The starting design is a 67-residue minibinder with two helices, and both rest against a helix near the C-terminus of its target, the conserved DNA-binding protein YbaB from Micromonosporaceae.

Target sequence: MSELRDLSDLADYAHRQIERIQRMQQDIAAEYGEGRSPRGLVRARTGPGGALLQLRIDPAGLRLTADELEAEVTAAVTAAQQQFAARADEIMAPVLGLRPSEQAVNELEAGMNRLDALGDDLERLARRRGLAD

Starting binder: IDTSGMSPGEDAELIRRMKKRYKKKVRENAAMIEKFLKKIPSEEDQALLVMMKAELTRAWPFAANVP

Predicted starting complex, target first:
């Protein structure tokens, strides 16, 4: 009876962790990063996969050479991607950085699976040799 | 950041129960191995049982080291 209750508690715990991961994935999918160029003439927003979501160029940026404007755009997009990565890491760390209790549960579960496999091997050996009761 | 619906006390109790069950499984397998070793198994079976016993010996400290 207590062993069946322990297994039920483990299943409930596992289901709650799966839901945490699903919420994390949803939060990351809705997240974006923002970046500004060094001169402040370009702003960018990027999302998952580095997707460019928005690009805004200040009209004063039209006075730049093409090379200068390209550098401003590249810098703004890169900064936005770095901010997205930082925000995504903040969302992921508490979920994927497993708590000590979650690590312990996973390790004990794996160990019990190995012990069950060993027990099955012992039972098979016993049946082959006529030693089982 | 909320990690789960479980308090630290609930986590500790769950882990204690799992450790107890794990140790019970180790003892049951060890007892079965000792029983079979006494019943004069073949040389091949004895070697297999000794390997299984060695595996259990490594498994026991694992439970003690889980936080």
């Amino acid at each position: 009876m207590s062993e069946l209750r322990d297994l039920s508690d483990l299943a409930d715990y596992a289901h709650r962790q799966i839901e945490r991961i699903q919420r994390m994935q949803q939060d990351i999918a809705a997240e974006y990063g923002e970046g500004r160029s060094p001169r402040g003439l370009v702003r960018a927003r990027t999302g998952p996969g580095g997707a460019l979501l928005q690009l805004r160029i200040d009209p004063a940026g039209l006075r730049l050479t093409a090379d200068e404007l390209e550098a401003e755009v590249t810098a703004a997009v890169t900064a936005a991607q770095q901010q997205f990565a930082a925000r995504a890491d903040e969302i992921m760390a508490p979920v994927l950085g497993l708590r000590p209790s979650e690590q312990a549960v996973n390790e004990l579960e794996a160990g019990m699976n190995r012990l069950d496999a060993l027990g099955d091997d012992l039972e098979r050996l016993a049946r082959r040799r006529g030693l089982a009761d | 950041i909320d990690t789960s619906g479980m308090s630290p006390g609930e986590d500790a109790e769950l882990i204690r129960r799992m450790k107890k069950r794990y140790k019970k499984k180790v003892r049951e397998n060890a007892a079965m191995i000792e029983k079979f070793l006494k019943k004069i198994p073949s040389e091949e079976d004895q070697a297999l049982l000794v390997m299984m016993k060695a595996e259990l010996t490594r498994a026991w400290p694992f439970a003690a080291n889980v936080p």

Every structure and outcome here is a computed prediction, and none was measured in a lab.

The binder's first helix follows a greasy stripe formed by the target's L108, M112, L115 and L122. Its second helix runs back past the target's L125 and L118, with salt bridges around the edges of the interface. Each design makes a swap in the parent sequence, meaning the best binder so far.

## M52D

How would you describe the impact of M52D on binding? Negative, the prediction says. In the binder's second helix, M52 nestles against the target's L118 and L122. With aspartate there, no reliable bound arrangement emerges, plausibly because a short, charged side chain is costly to bury among leucines.

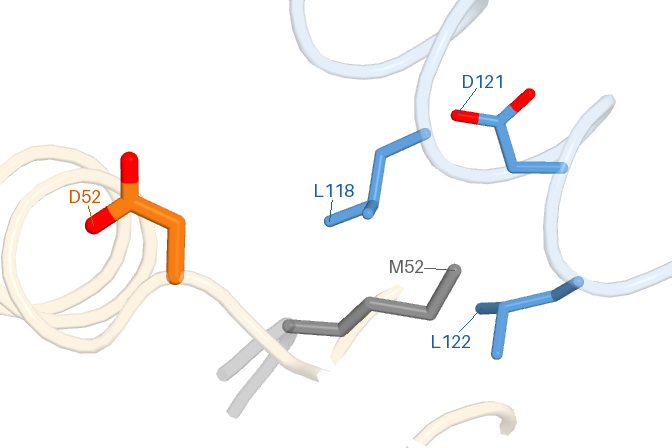
M52D laid onto the earlier pose near target L118, D121 and L122, with the old side chain gray, the new one orange and target residues blue. Throughout, dashed lines are the polar contacts of just the one model drawn; the discussion ignores those that don't recur across predictions.

## R21K

Is R21K better, worse or a tie? A predicted tie, so the parent sequence stays. Arginine and lysine both lean on the target's M112 from the first helix, and one long, positively charged side chain seems to stand in for the other.

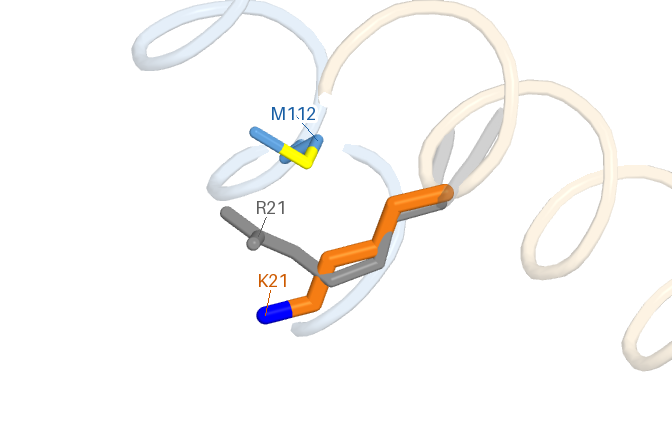
R21K beside target M112.

## L56F

Would L56F disrupt binding to the target? Yes, binding is expected to suffer. The binder's L56, in the second helix, touches the target's L118, while the phenylalanine design cannot be placed with confidence. Both side chains are hydrophobic, so the ring's size or shape is the likely trouble.

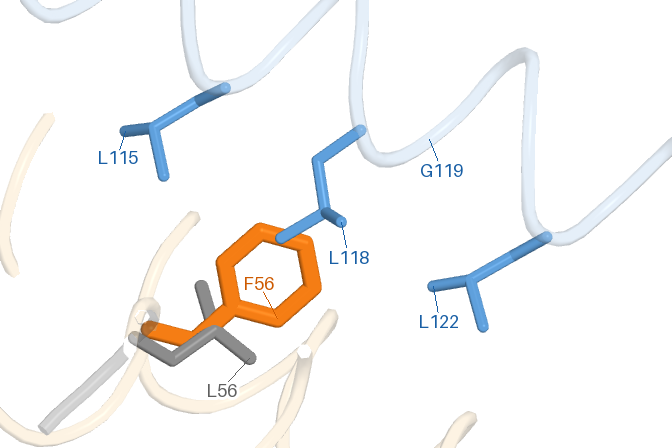
L56F laid onto the earlier pose, with target L115, L118, G119 and L122.

## V66F

Would V66F tighten or loosen the grip on the target? Loosen it, by prediction. V66 lies in the binder's tail, against the target's A104 and L108. After the swap, the binder's position on the target becomes uncertain, perhaps because this spot cannot accommodate a large ring.

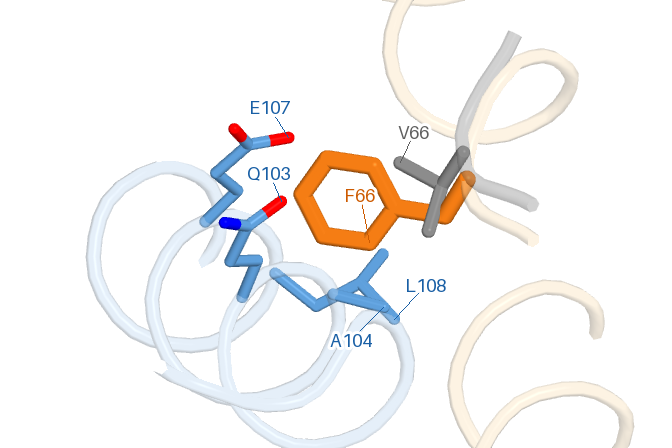
V66F laid onto the earlier pose, with target Q103, A104, E107 and L108.

## F36M

Is F36M an upgrade? Yes, a predicted upgrade. Late in the first helix, phenylalanine meets the target's L122, A126 and L131. Methionine keeps the latter two and trades L122 for L125. It is still greasy but more flexible, so it may follow this surface more comfortably. F36M joins the parent sequence.

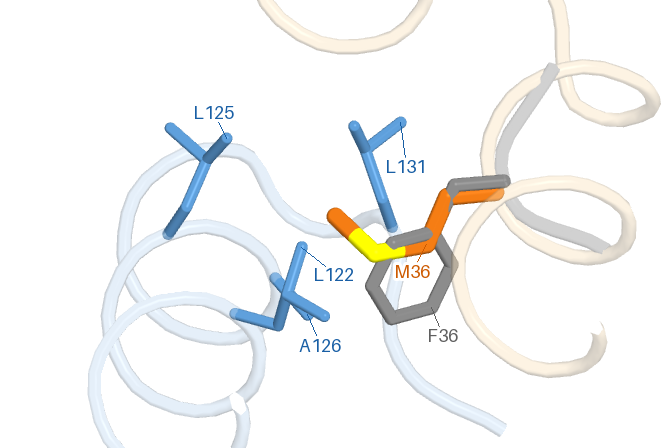
F36M among target L122, L125, A126 and L131.

## P61A

What is the impact of P61A on binding? Positive, as modelled. Neither proline nor alanine makes lasting contact with the target here, so contacts don't explain the gain. The position is in the binder's second helix, and alanine may steady it by supplying the backbone hydrogen bond donor that proline lacks. The parent sequence now carries F36M+P61A.

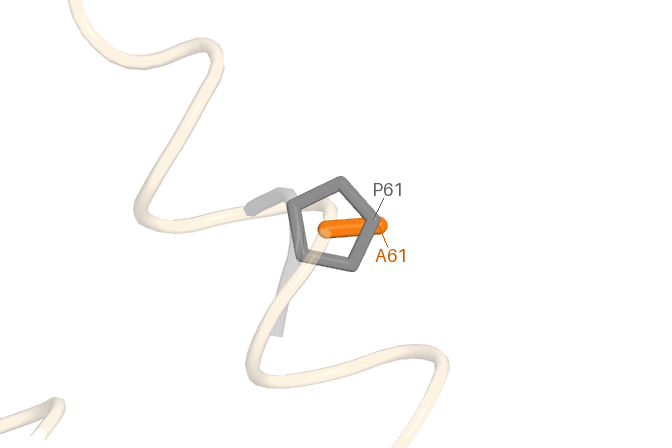
P61A, with no target residue close enough to draw.

## P41W

Does P41W come out better, worse or tied? Worse, in the prediction. Proline, in the loop between the binder's helices, touches the target's L131, and tryptophan also reaches L125 and R129. However, the binder's D45 stops resting against that arginine. Farther off, the binder's I1 and L14 gain contacts, while its D2 approaches the like-charged target E102. The extra contact may not repay these disturbances, or the loss of proline's stiffness.

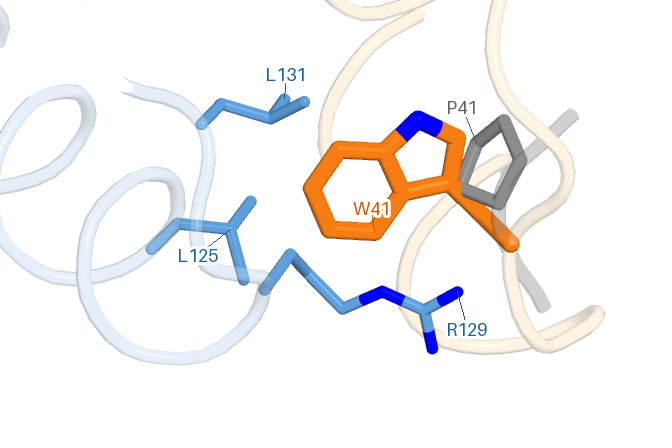
P41W near target L125, R129 and L131.

## K25M

Would K25M disrupt binding? Yes, computed binding weakens. From the first helix, lysine lies along the target's M112, L115 and D116 and forms a salt bridge with the aspartate. Methionine touches the same residues but has no charge, which points to the missing salt bridge as the cost.

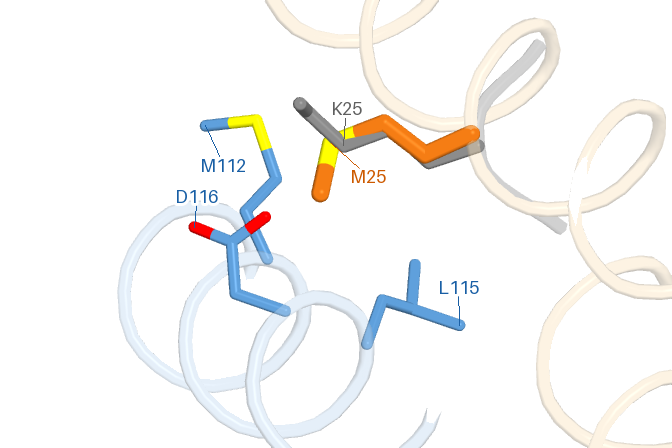
K25M against target M112, L115 and D116.

## F62R

Would F62R tighten or loosen the grip? It is expected to loosen it. Late in the second helix, phenylalanine covers the target's E107 and L108. Arginine gives up both and sits near the target's R114, another positive charge. Some contacts form elsewhere, but the salt bridge from binder D11 to target R99 disappears. Lost packing and charge repulsion probably both contribute.

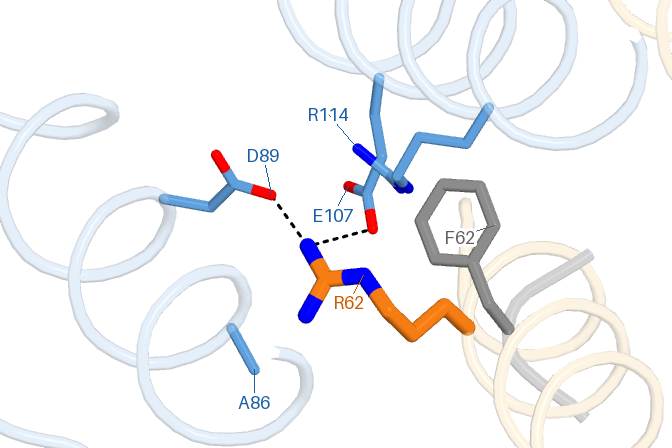
F62R with target A86, D89, E107 and R114.

## Y22F

Is Y22F an upgrade? No, more of a predicted sidegrade, and tyrosine stays. Either ring reaches from the first helix to the target's L108, G111, M112 and L115, suggesting that the hydroxyl adds little. New contacts elsewhere, including binder M51 and M52 with target L7, bring no clear benefit.

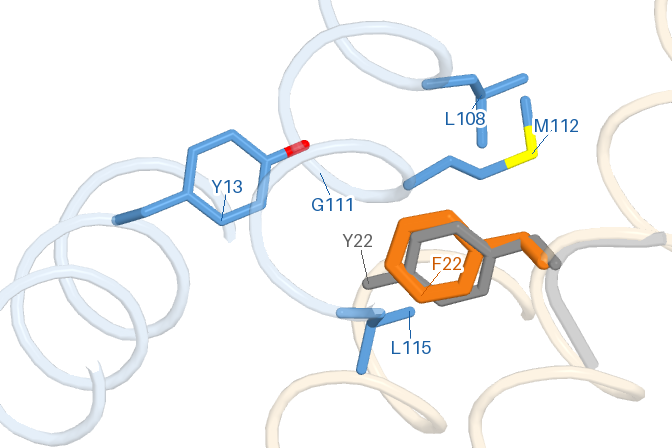
Y22F with target Y13, L108, G111, M112 and L115.

## V26L

How does V26L affect binding? Negatively, according to the prediction. Valine and leucine both meet the target's L115 from the middle of the first helix, so the contacts offer no explanation. The longer leucine may simply crowd the site.

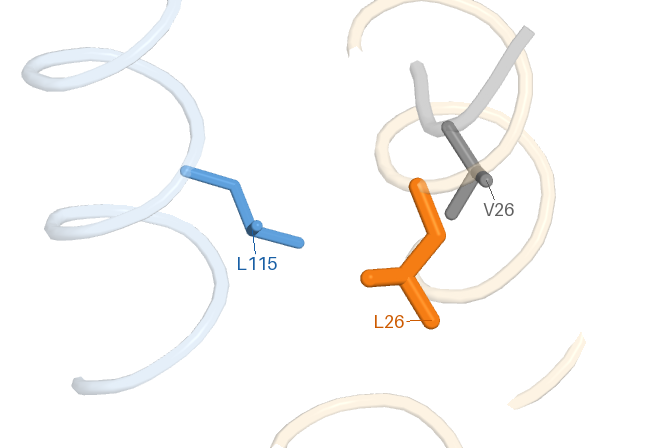
V26L beside target L115.

## R21K on F36M+P61A

Is R21K better, worse or a tie in the updated parent sequence? Again a computed tie, so arginine stays. Here arginine only grazes the target's E3, D6 and M112, while lysine settles against M112. The salt bridge between binder D11 and target R99 drops out with no evident net cost.

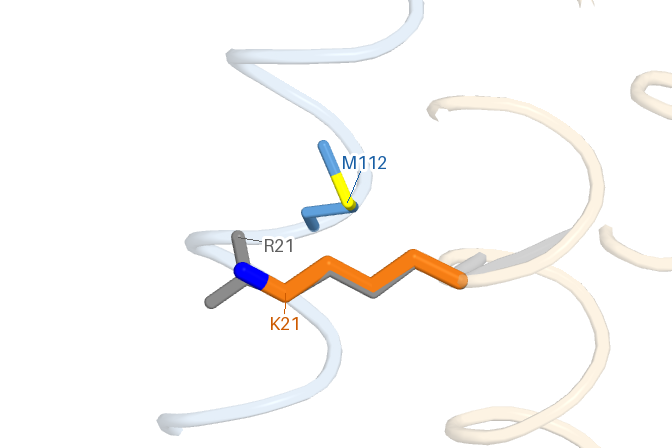
R21K in the updated parent sequence, beside target M112.

## R21Y

Would R21Y disrupt binding? Yes, predicted binding is badly disrupted. Tyrosine replaces arginine's glancing contacts by pressing against the target's L7 and M112, and the binder's K25 loses its own contact with M112. Since lysine is tolerated, this position may need flexibility, a positive charge or both.

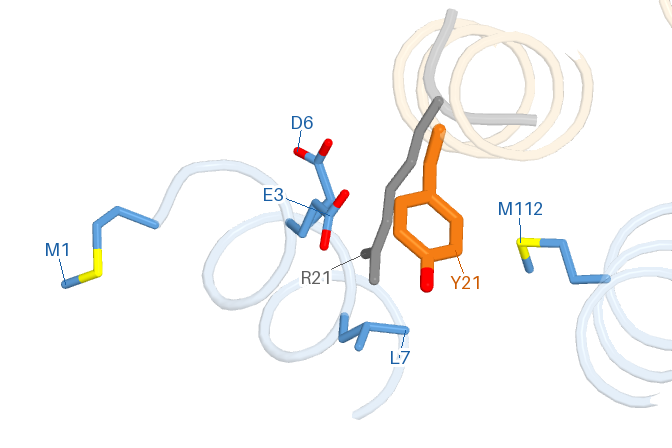
R21Y with target M1, E3, D6, L7 and M112.

## Y22E

Would Y22E tighten or loosen the grip? Loosen it greatly, as modelled. Glutamate still borders the target's L108, G111, M112 and L115, but the binder shifts. Its N29 and E55 reach target L118, and its D45 no longer rests against target R129. Phenylalanine serves about as well as tyrosine here, so the likely problem is replacing a ring with a charge in a greasy patch.

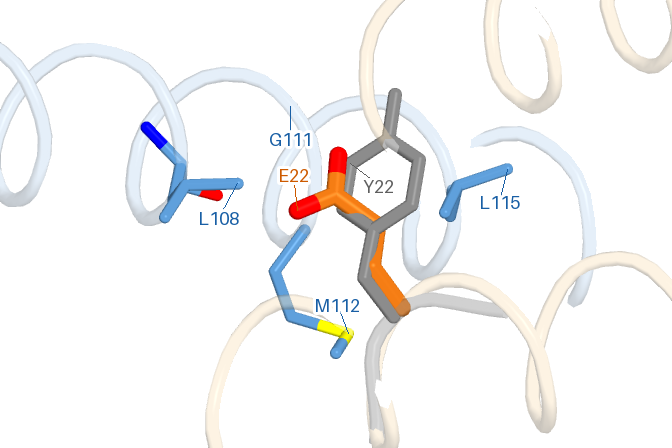
Y22E against target L108, G111, M112 and L115.

## V50L

Is V50L an upgrade? Yes, a large predicted upgrade. In the second helix, valine has no consistent contact with the target, whereas leucine reaches A11 and H15 on the target's N-terminal helix. The binder shifts, bringing its I1, N29 and I40 against target E109, L118 and R129 respectively, while its D11 lets go of target R99 and S101.

Leucine's longer reach, perhaps helped by its greater preference for helices, appears to engage another surface of the target. The parent sequence becomes F36M+V50L+P61A.

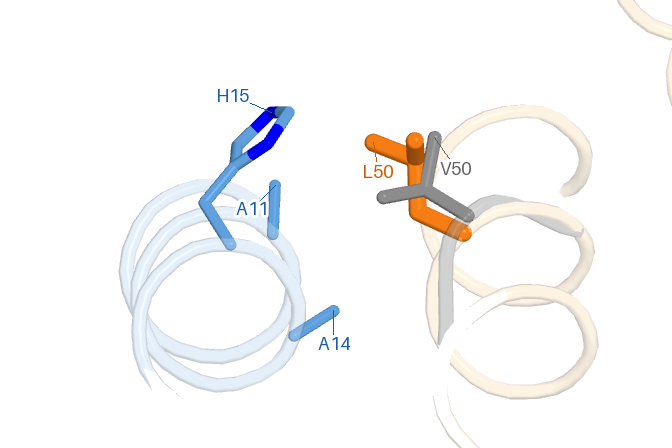
V50L near target A11, A14 and H15.

## V66I

How would you describe the impact of V66I on binding? Negligible, the prediction suggests, so valine stays. The tail's valine now just brushes the target's P100 and A104, while isoleucine sits against A104 and L108. Contacts elsewhere come and go, with binder I1 losing its hold on target E109, and the changes may cancel out. A small increase in size seems tolerated, unlike the ring tried in the starting design.

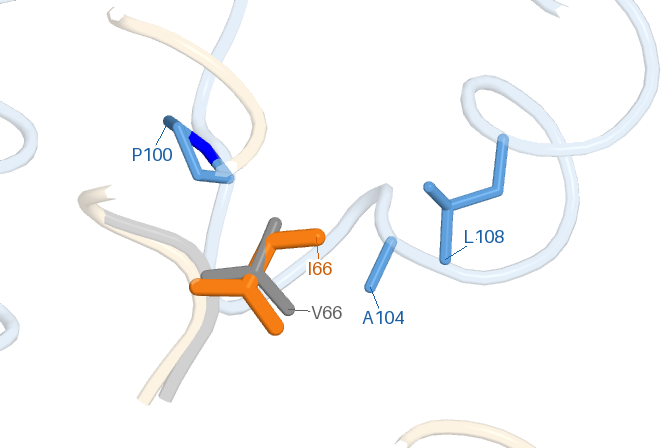
V66I with target P100, A104 and L108.

## The best design

The best design overall is F36M+V50L+P61A, which is predicted to be far better than the start and has a confidently modelled interface.

Final binder: IDTSGMSPGEDAELIRRMKKRYKKKVRENAAMIEKMLKKIPSEEDQALLLMMKAELTRAWAFAANVP

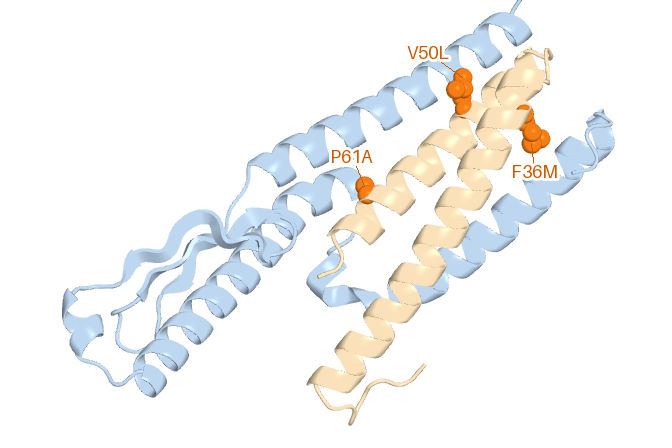
The whole final complex, with the target pale blue, the binder pale orange and the side chains changed by F36M+V50L+P61A as orange spheres.

## What this target wants

The predictions favor a binder that covers the target's hydrophobic stripe from L108 to L125 with well-fitted nonpolar side chains. On the binder, that means an aromatic ring at 22, a compact valine at 26, methionines at 36 and 52, leucine at 56 and phenylalanine at 62. At the edge, they favor lysine at 25 to pair with target D116, and either arginine or lysine at 21.

They also favor reaching the target's N-terminal helix with leucine at binder position 50, and they prefer alanine to proline at 61. In the final model, the binder's second helix lines the target from L7 to Q25, although most of those contacts are not probed by swaps of their own.

The changes to avoid are charges at the binder's greasy positions 22, 52 and 62, removal of the charge at 25, a longer side chain at 26, and bulky rings at 21, 41, 56 and 66. In these predictions, touching more of the target is no guarantee of a better design, and shape and chemistry have to suit the spot.